Q: What surface does this minibinder cover on its target, a nucleotide pyrophosphohydrolase from Clostridium?

A: It lies across neighboring helices, where hydrophobic side chains are bordered by glutamates and asparagines. The structures are computed rather than measured, so read every effect on binding as a prediction.

Q: Here are the starting sequences.

Target: MEQKLEALETAKNYIDNLKEGIDNIYNYISEGKENIALSLIPDFAEGIEWLSQILVLTKDVHKKDLNMDKLNDILNEVVEAIENEDYILVGDLFKYEIYETLDELQQNI

Binder, 87 residues: SALEEVLAFKAEVAAAFHFFLNNPEVPSKDIKRYRRAVEKRLKEYQEEYKDDPEIMEVLNQVALLSRLIHLLEKVAKAREEEEAAAQ

Here is the predicted structure of the unmutated complex.
């Protein structure tokens, strides 16, 4: 119980780091440095995977259903945007959809 | 059991995701081939276990892993295309 509460608090604080990563991706795209922004995405993906693991392991503490369907849909849009070389859309999806999804999660855990 | 089989599947996909993270030289085409195999197996499990909420919860976690792998695939493809254009 206490270990799960500490893990959940760590995950909640880690969302601030994910938000900072989103801001970095968005800012590099806004500066026309798309290759740098793309190079940050694998680290972001690792952070999302880690967060997902913690939230599964602590589900009995927070008792919330996590809306993974919403996040999956946004990530599908990011994949398509990268394939289409629509980097402005990539930045917007991170800053205004993924960020908001993480913020909602952070408020509810 | 069915739950143990699906949990083993999740563990396999998670390990592959970390392998791709740690080995950025893996060609995007090899990531794509693996992702497609994962998606096919995921669809089969989803159809077989659609009425089992506990198993579907695990399959939703695999679906997220599959999307993260797809993201790594497209980042790798974009890098490969940039490198080819610079030559």
């Amino acid at each position: 119980m206490e270990q799960k509460l500490e893990a959940l608090e760590t995950a909640k604080n880690y969302i601030d780091n994910l938000k900072e990563g989103i801001d970095n991706i968005y800012n590099y795209i806004s500066e026309g440095k798309e290759n740098i922004a793309l190079s940050l995405i694998p680290d972001f993906a690792e952070g999302i995977e880690w967060l997902s693991q913690i939230l599964v392991l602590t589900k009995d503490v927070h008792k919330k259903d996590l809306n993974m369907d919403k996040l999956n849909d946004i990530l599908n849009e990011v994949v398509e945007a990268i394939e289409n070389e629509d980097y402005i859309l990539v930045g917007d999806l991170f800053k205004y959809e993924i960020y908001e999804t993480l913020d909602e999660l952070q408020q509810n855990i | 059991s069915a739950l143990e089989e699906v949990l083993a599947f999740k563990a396999e996909v998670a390990a592959a995701f970390h392998f791709f993270l740690n080995n950025p030289e893996v060609p995007s085409k090899d990531i794509k081939r693996y992702r497609r195999a994962v998606e096919k197996r995921l669809k089969e499990y989803q159809e077989e276990y659609k009425d089992d909420p506990e198993i579907m919860e695990v399959l939703n976690q695999v679906a997220l892993l599959s999307r993260l792998i797809h993201l790594l695939e497209k980042v790798a493809k974009a890098r490969e295309e940039e490198e080819a254009a610079a030559q």

Which parts of the binder meet the target?

A: Helices 1 and 3. Each mutant is made from and compared with the working design, meaning the best so far, beginning with this sequence.

Q: In helix 3, binder V75 rests on target I41 and P42. What does V75A do?

A: It ranks far worse, and no reliable binding arrangement emerges. Alanine lacks two of valine's methyl groups, and the starting design may depend on the packing they supply.

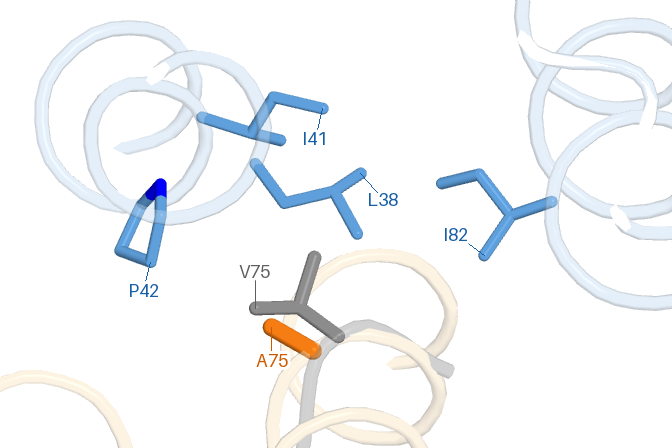
V75A near target L38, I41, P42 and I82, with the old side chain gray, the new one orange and target residues blue. Throughout, dashed lines are the polar contacts of just the one model drawn; the description keeps to bonds found in a majority of the models.

Q: In helix 1, binder H18 hydrogen-bonds to target E49. How about H18F?

A: The mutation is predicted to be very harmful, leaving the binder's placement uncertain. Phenylalanine keeps a ring but cannot donate a hydrogen bond, which probably makes it a poor neighbor for the carboxylate.

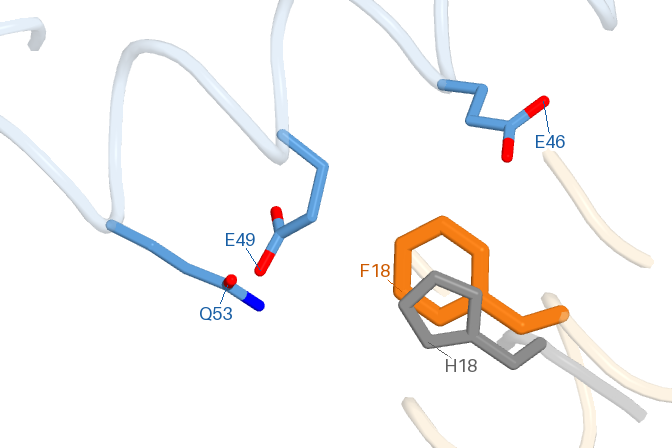
H18F beside target E46, E49 and Q53.

Q: Binder L65 lies against the same target E49 from helix 3. What happens with L65Y?

A: The modelled interface deteriorates sharply. Tyrosine touches E49 and hydrogen-bonds to it, but the binder shifts. Although binder H18 gains target E46 and binder L64 gains target N72, binder F17 loses target A45, E46 and E49. Fitting the larger ring seems to cost more than the new bond returns.

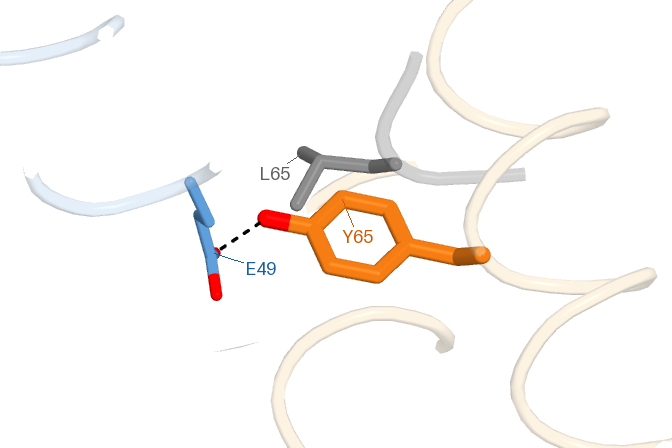
L65Y with target E49.

Q: Next door, binder L64 contacts target I48 and M68. How does L64N fare?

A: It ranks about the same, so the working design stays. Asparagine meets target N72 and hydrogen-bonds to it. Meanwhile binder H18 loses its bond to target E49, and binder R67 loses target L75 and N76. The new polar pairing may offset those losses.

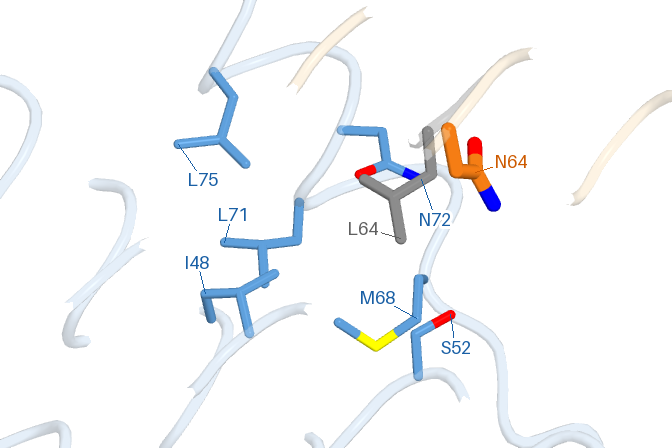
L64N among target I48, S52, M68, L71, N72 and L75.

Q: Back in helix 1, binder F17 spreads over target A45, E46 and E49. What about F17I?

A: This mutant ranks far worse. Isoleucine makes no lasting contact with the target, and binder L64 and L71 lose target I48 and V78, respectively. Hydrophobicity alone appears insufficient here, since a shorter, branched side chain cannot cover what the ring does.

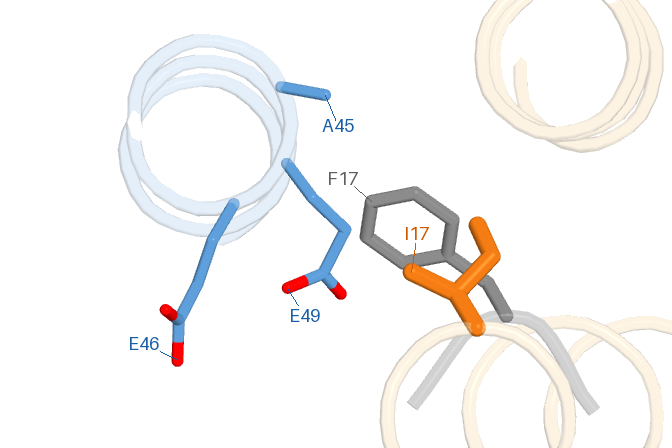
F17I opposite target A45, E46 and E49.

Q: Binder R67, in helix 3, lies along target N72 and L75 and hydrogen-bonds to N76. What follows from R67A?

A: It is predicted to be very harmful. The binder sits differently, with the alanine against target I41 and P42. Arginine's reach and polar tip plausibly help fix where the helix lies.

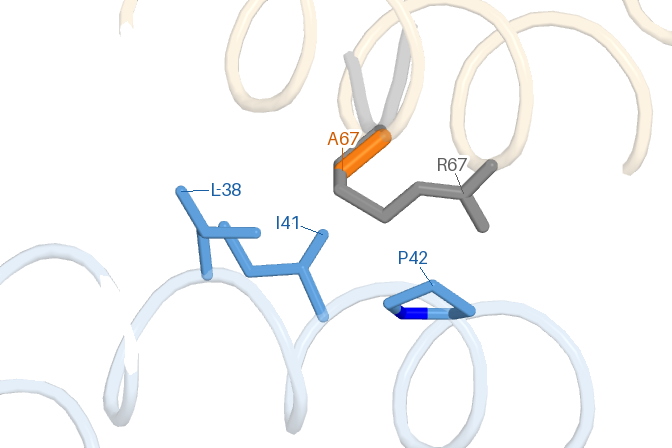
R67A with the binders superimposed, showing target L38, I41 and P42.

Q: And F17R, replacing the ring that covers target A45, E46 and E49?

A: The modelled interface deteriorates greatly. Arginine touches E46 and E49 and forms a salt bridge with the latter, but the A45 contact goes, as does the bond from binder H18 to target E49. A complementary charge apparently cannot replace the ring's broad packing, and it may compete with the histidine.

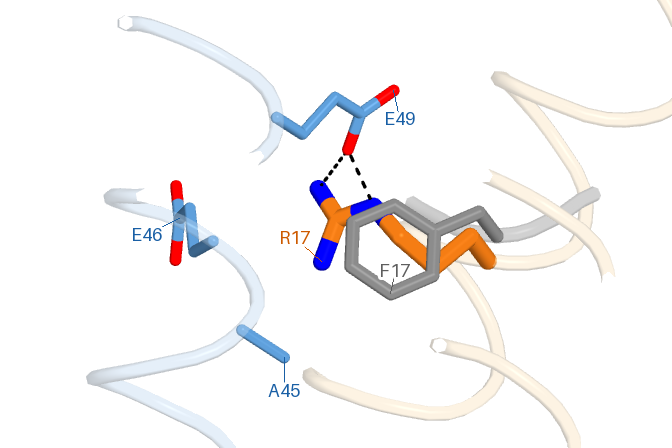
F17R alongside target A45, E46 and E49.

Q: What if V75F enlarges the binder valine that sits on target I41 and P42?

A: That ranks far worse. The binder shifts, and the phenylalanine lands on target E49 and M68. Binder L65 loses target E49, and binder L71 loses target V78. The ring is probably too bulky for valine's place.

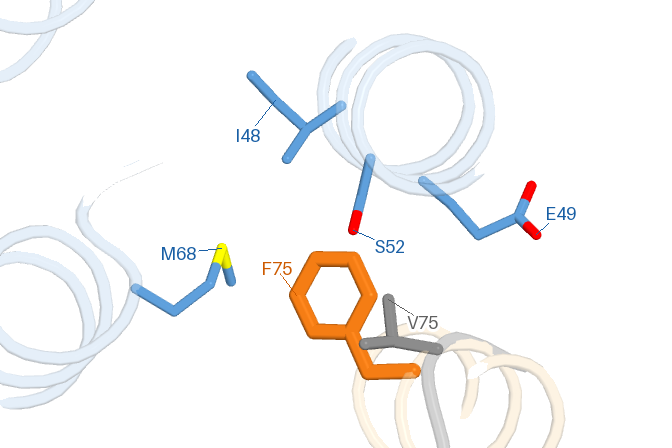
V75F with the binders superimposed, showing target I48, E49, S52 and M68.

Q: L64E puts a charge where the binder's leucine meets target I48 and M68. How does it compare?

A: It is predicted to be severely harmful, and the binder cannot be placed with confidence. Since neutral asparagine is tolerated here, the likely problem is a negative charge partly buried against hydrophobic residues on an already acidic target.

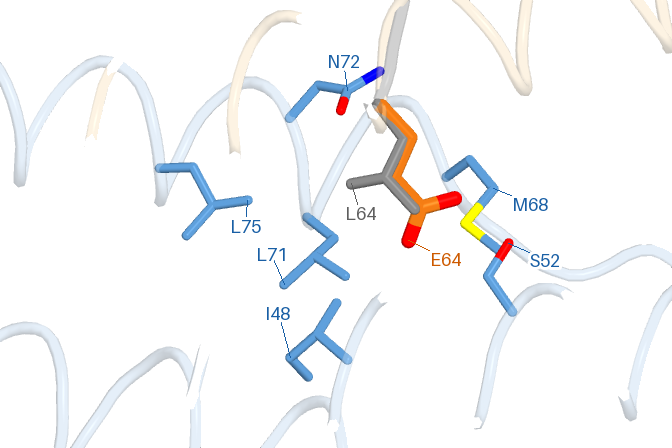
L64E near target I48, S52, M68, L71, N72 and L75.

Q: Binder L21, in helix 1, touches target P42 and E46. What does L21Y give?

A: A mutant that ranks far worse, with no dependable model of the complex. Tyrosine may crowd this spot, though there are no contacts to confirm that.

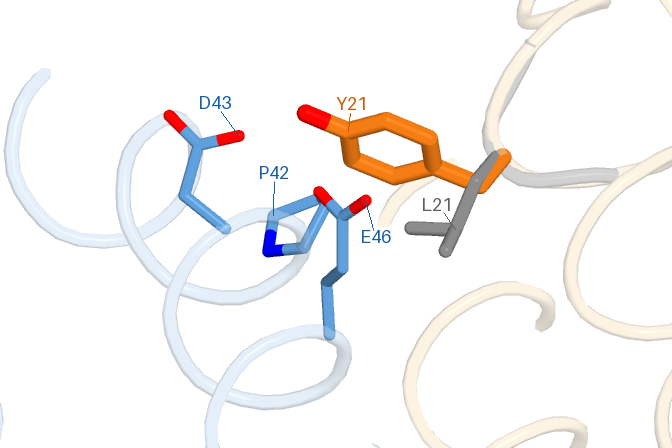
L21Y beside target P42, D43 and E46.

Q: Toward the end of helix 3, binder E82 touches target N35 and hydrogen-bonds to it. What about E82I?

A: The modelled interface improves, and this mutant becomes the working design. Isoleucine stays against N35 without the hydrogen bond. Binder V75 and A78 both gain target L38, while binder L64 loses target I48. Replacing an acid with a hydrophobic side chain may let this end of the helix settle against the target.

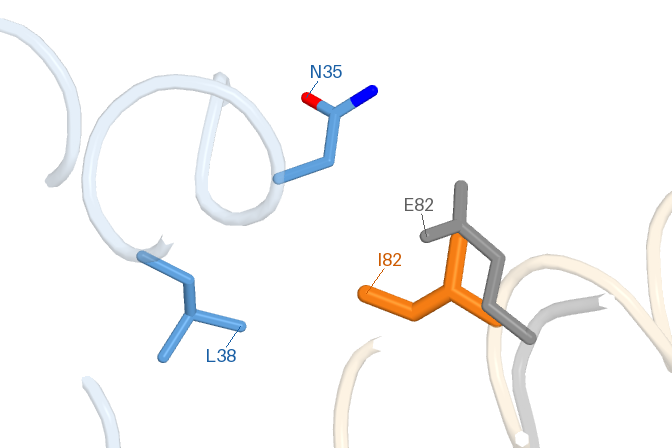
E82I with target N35 and L38.

Q: Binder V75 now contacts target L38, I41 and P42. How does V75M do?

A: It ranks far worse, and the binder has no clear placement. Methionine is flexible but longer than valine. Together with the phenylalanine result, this suggests that space here is tight.

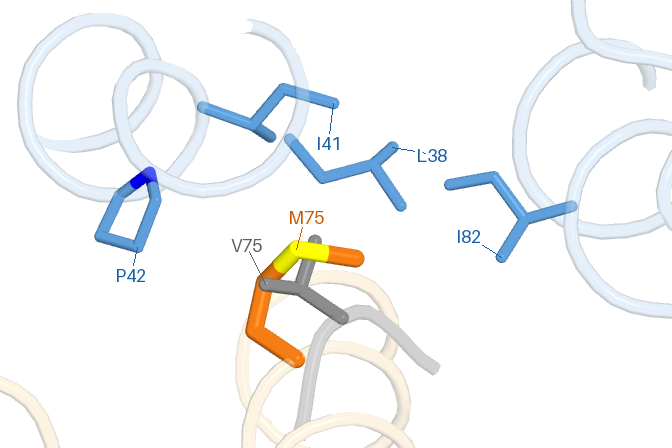
V75M among target L38, I41, P42 and I82.

Q: One helical turn away, binder L72 leans on target P42. What is the effect of L72A?

A: The mutation is predicted to be very harmful. Alanine no longer keeps contact with the target, and binder A78 loses target L38, although binder H18 picks up target E46. Leucine's length is probably needed to reach the proline ring and support the packing nearby.

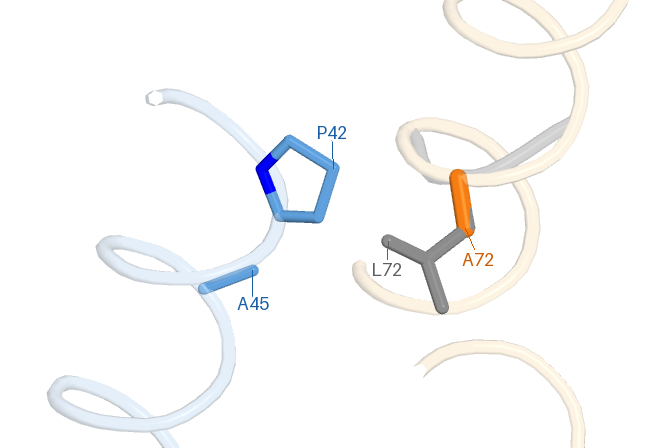
L72A opposite target P42 and A45.

Q: Binder A84, near the tip of helix 3, has no persistent target contact. What does A84E change?

A: It is predicted to be harmless, with no clear benefit, and is not kept. Glutamate also stays clear of the target, which probably explains the tolerance. Elsewhere, binder R79 gains contact with target L38.

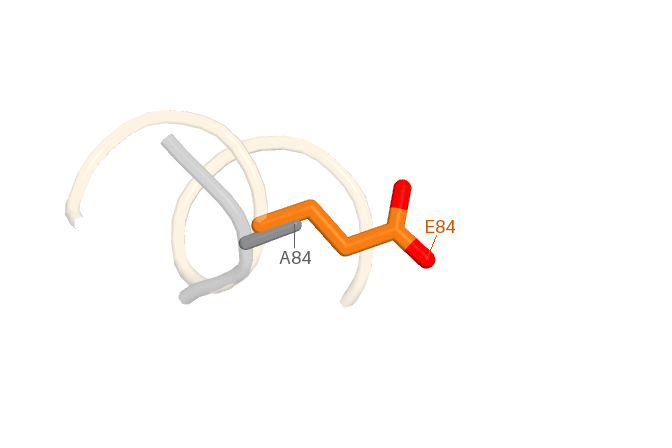
A84E, with no target residue close enough to be drawn.

Q: With E82I in place, binder V75 touches target L38, I41 and P42. What does V75A do in this setting?

A: The ranking is about unchanged, and the working design keeps valine. Alanine retains only target I41, while binder R79 gains target L38 and S39. The same mutation is predicted to be very harmful in the starting design, so binder I82 seems to make this region less dependent on the valine.

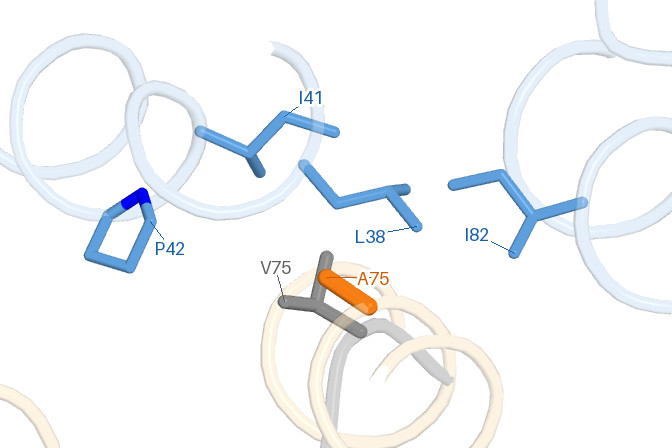
V75A in the E82I background, near target L38, I41, P42 and I82.

Q: Binder K74, in helix 3, lies over target V79, I82 and E83, with a salt bridge to that glutamate. How about K74L?

A: It is predicted to be helpful, making E82I+K74L the working design. Leucine covers the same residues without the salt bridge. Binder L64 regains target I48, and binder N60 and L64 gain backbone hydrogen bonds with target N72. Binder V75 and A78 lose target L38, and binder E57 stops packing against target K59. The target's valine and isoleucine probably favor a nonpolar partner enough to outweigh the lost charge pair.

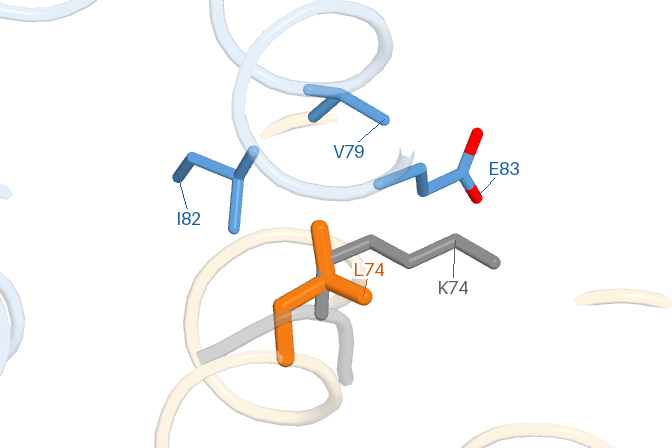
K74L against target V79, I82 and E83.

Q: A turn earlier, binder H70 touches target V79 and now hydrogen-bonds to E83. What happens with H70I?

A: The modelled interface holds about level, and histidine stays. Isoleucine keeps the V79 contact without the bond to E83. The backbone bonds with target N72 disappear, while binder E57 again packs against target K59. The histidine's hydrogen bond therefore looks dispensable.

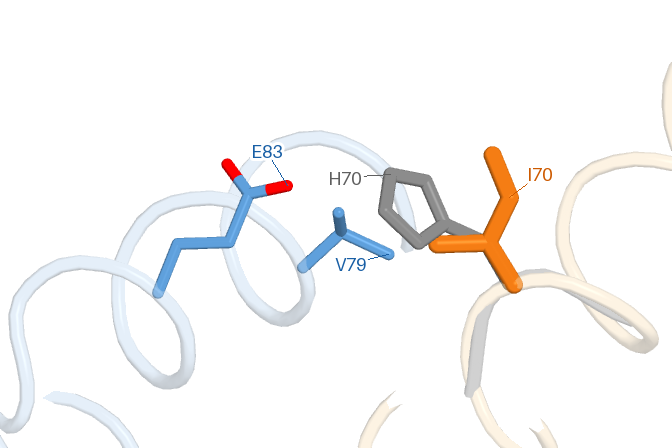
H70I beside target V79 and E83.

Q: Binder L64 now nestles among target I48, M68, L71 and N72, with a backbone bond to N72. What does L64A do?

A: It ranks worse and is not carried forward. Alanine only grazes target N72. Binder N60 loses its bond to that residue and binder R67 loses target L75, though binder V75 regains target L38. Alanine seems too small to supply either leucine's packing or asparagine's polar contact.

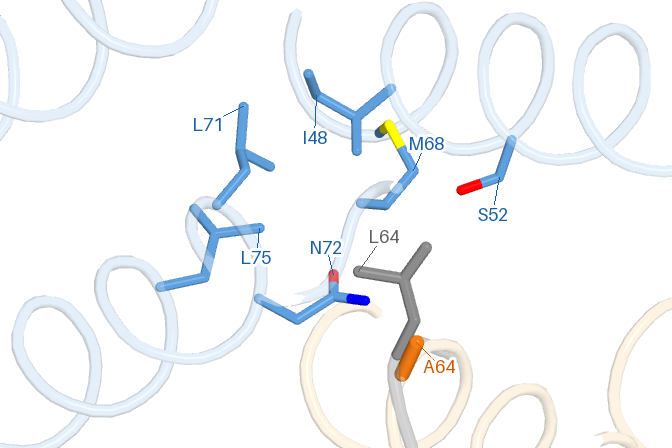
L64A among target I48, S52, M68, L71, N72 and L75.

Q: Which design comes out best overall?

A: The one carrying E82I+K74L. It ranks far better than the start, and its interface is predicted with confidence.

Its sequence is: SALEEVLAFKAEVAAAFHFFLNNPEVPSKDIKRYRRAVEKRLKEYQEEYKDDPEIMEVLNQVALLSRLIHLLELVAKAREEIEAAAQ

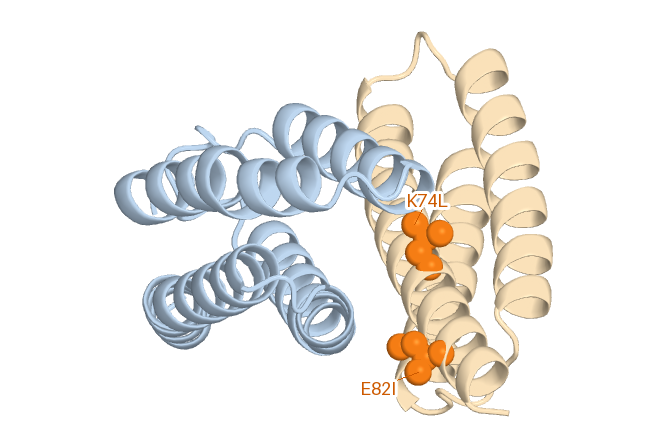
The whole final complex, with the target pale blue, the binder pale orange and the side chains changed by E82I+K74L as orange spheres.

Q: What does this target want from a binder?

A: The predictions favor well-fitted hydrophobic side chains supported by a few polar ones. On binder helix 1, that means an aromatic F17 over target A45, E46 and E49, a hydrogen-bonding H18 beside target E49, and leucine at 21 against target P42.

On helix 3, they favor R67 reaching target N76, leucine at 72 on target P42, and compact valine at 75, where alanine is tolerated once E82I is present. Leucine at 74 near target V79 and I82, and isoleucine at 82 near target N35, rank above the charged residues they replace. Binder position 64 accepts leucine or asparagine. Binder L68 and L71 also sit in the interface, though no mutant tests them.

The predictions disfavor extra bulk at binder positions 21, 65 and 75, alanine at 64, 67 or 72, a negative charge at 64, and loss of the ring at 17 or the polar group at 18. On this surface, an added hydrogen bond or salt bridge is not expected to strengthen binding when it displaces existing packing.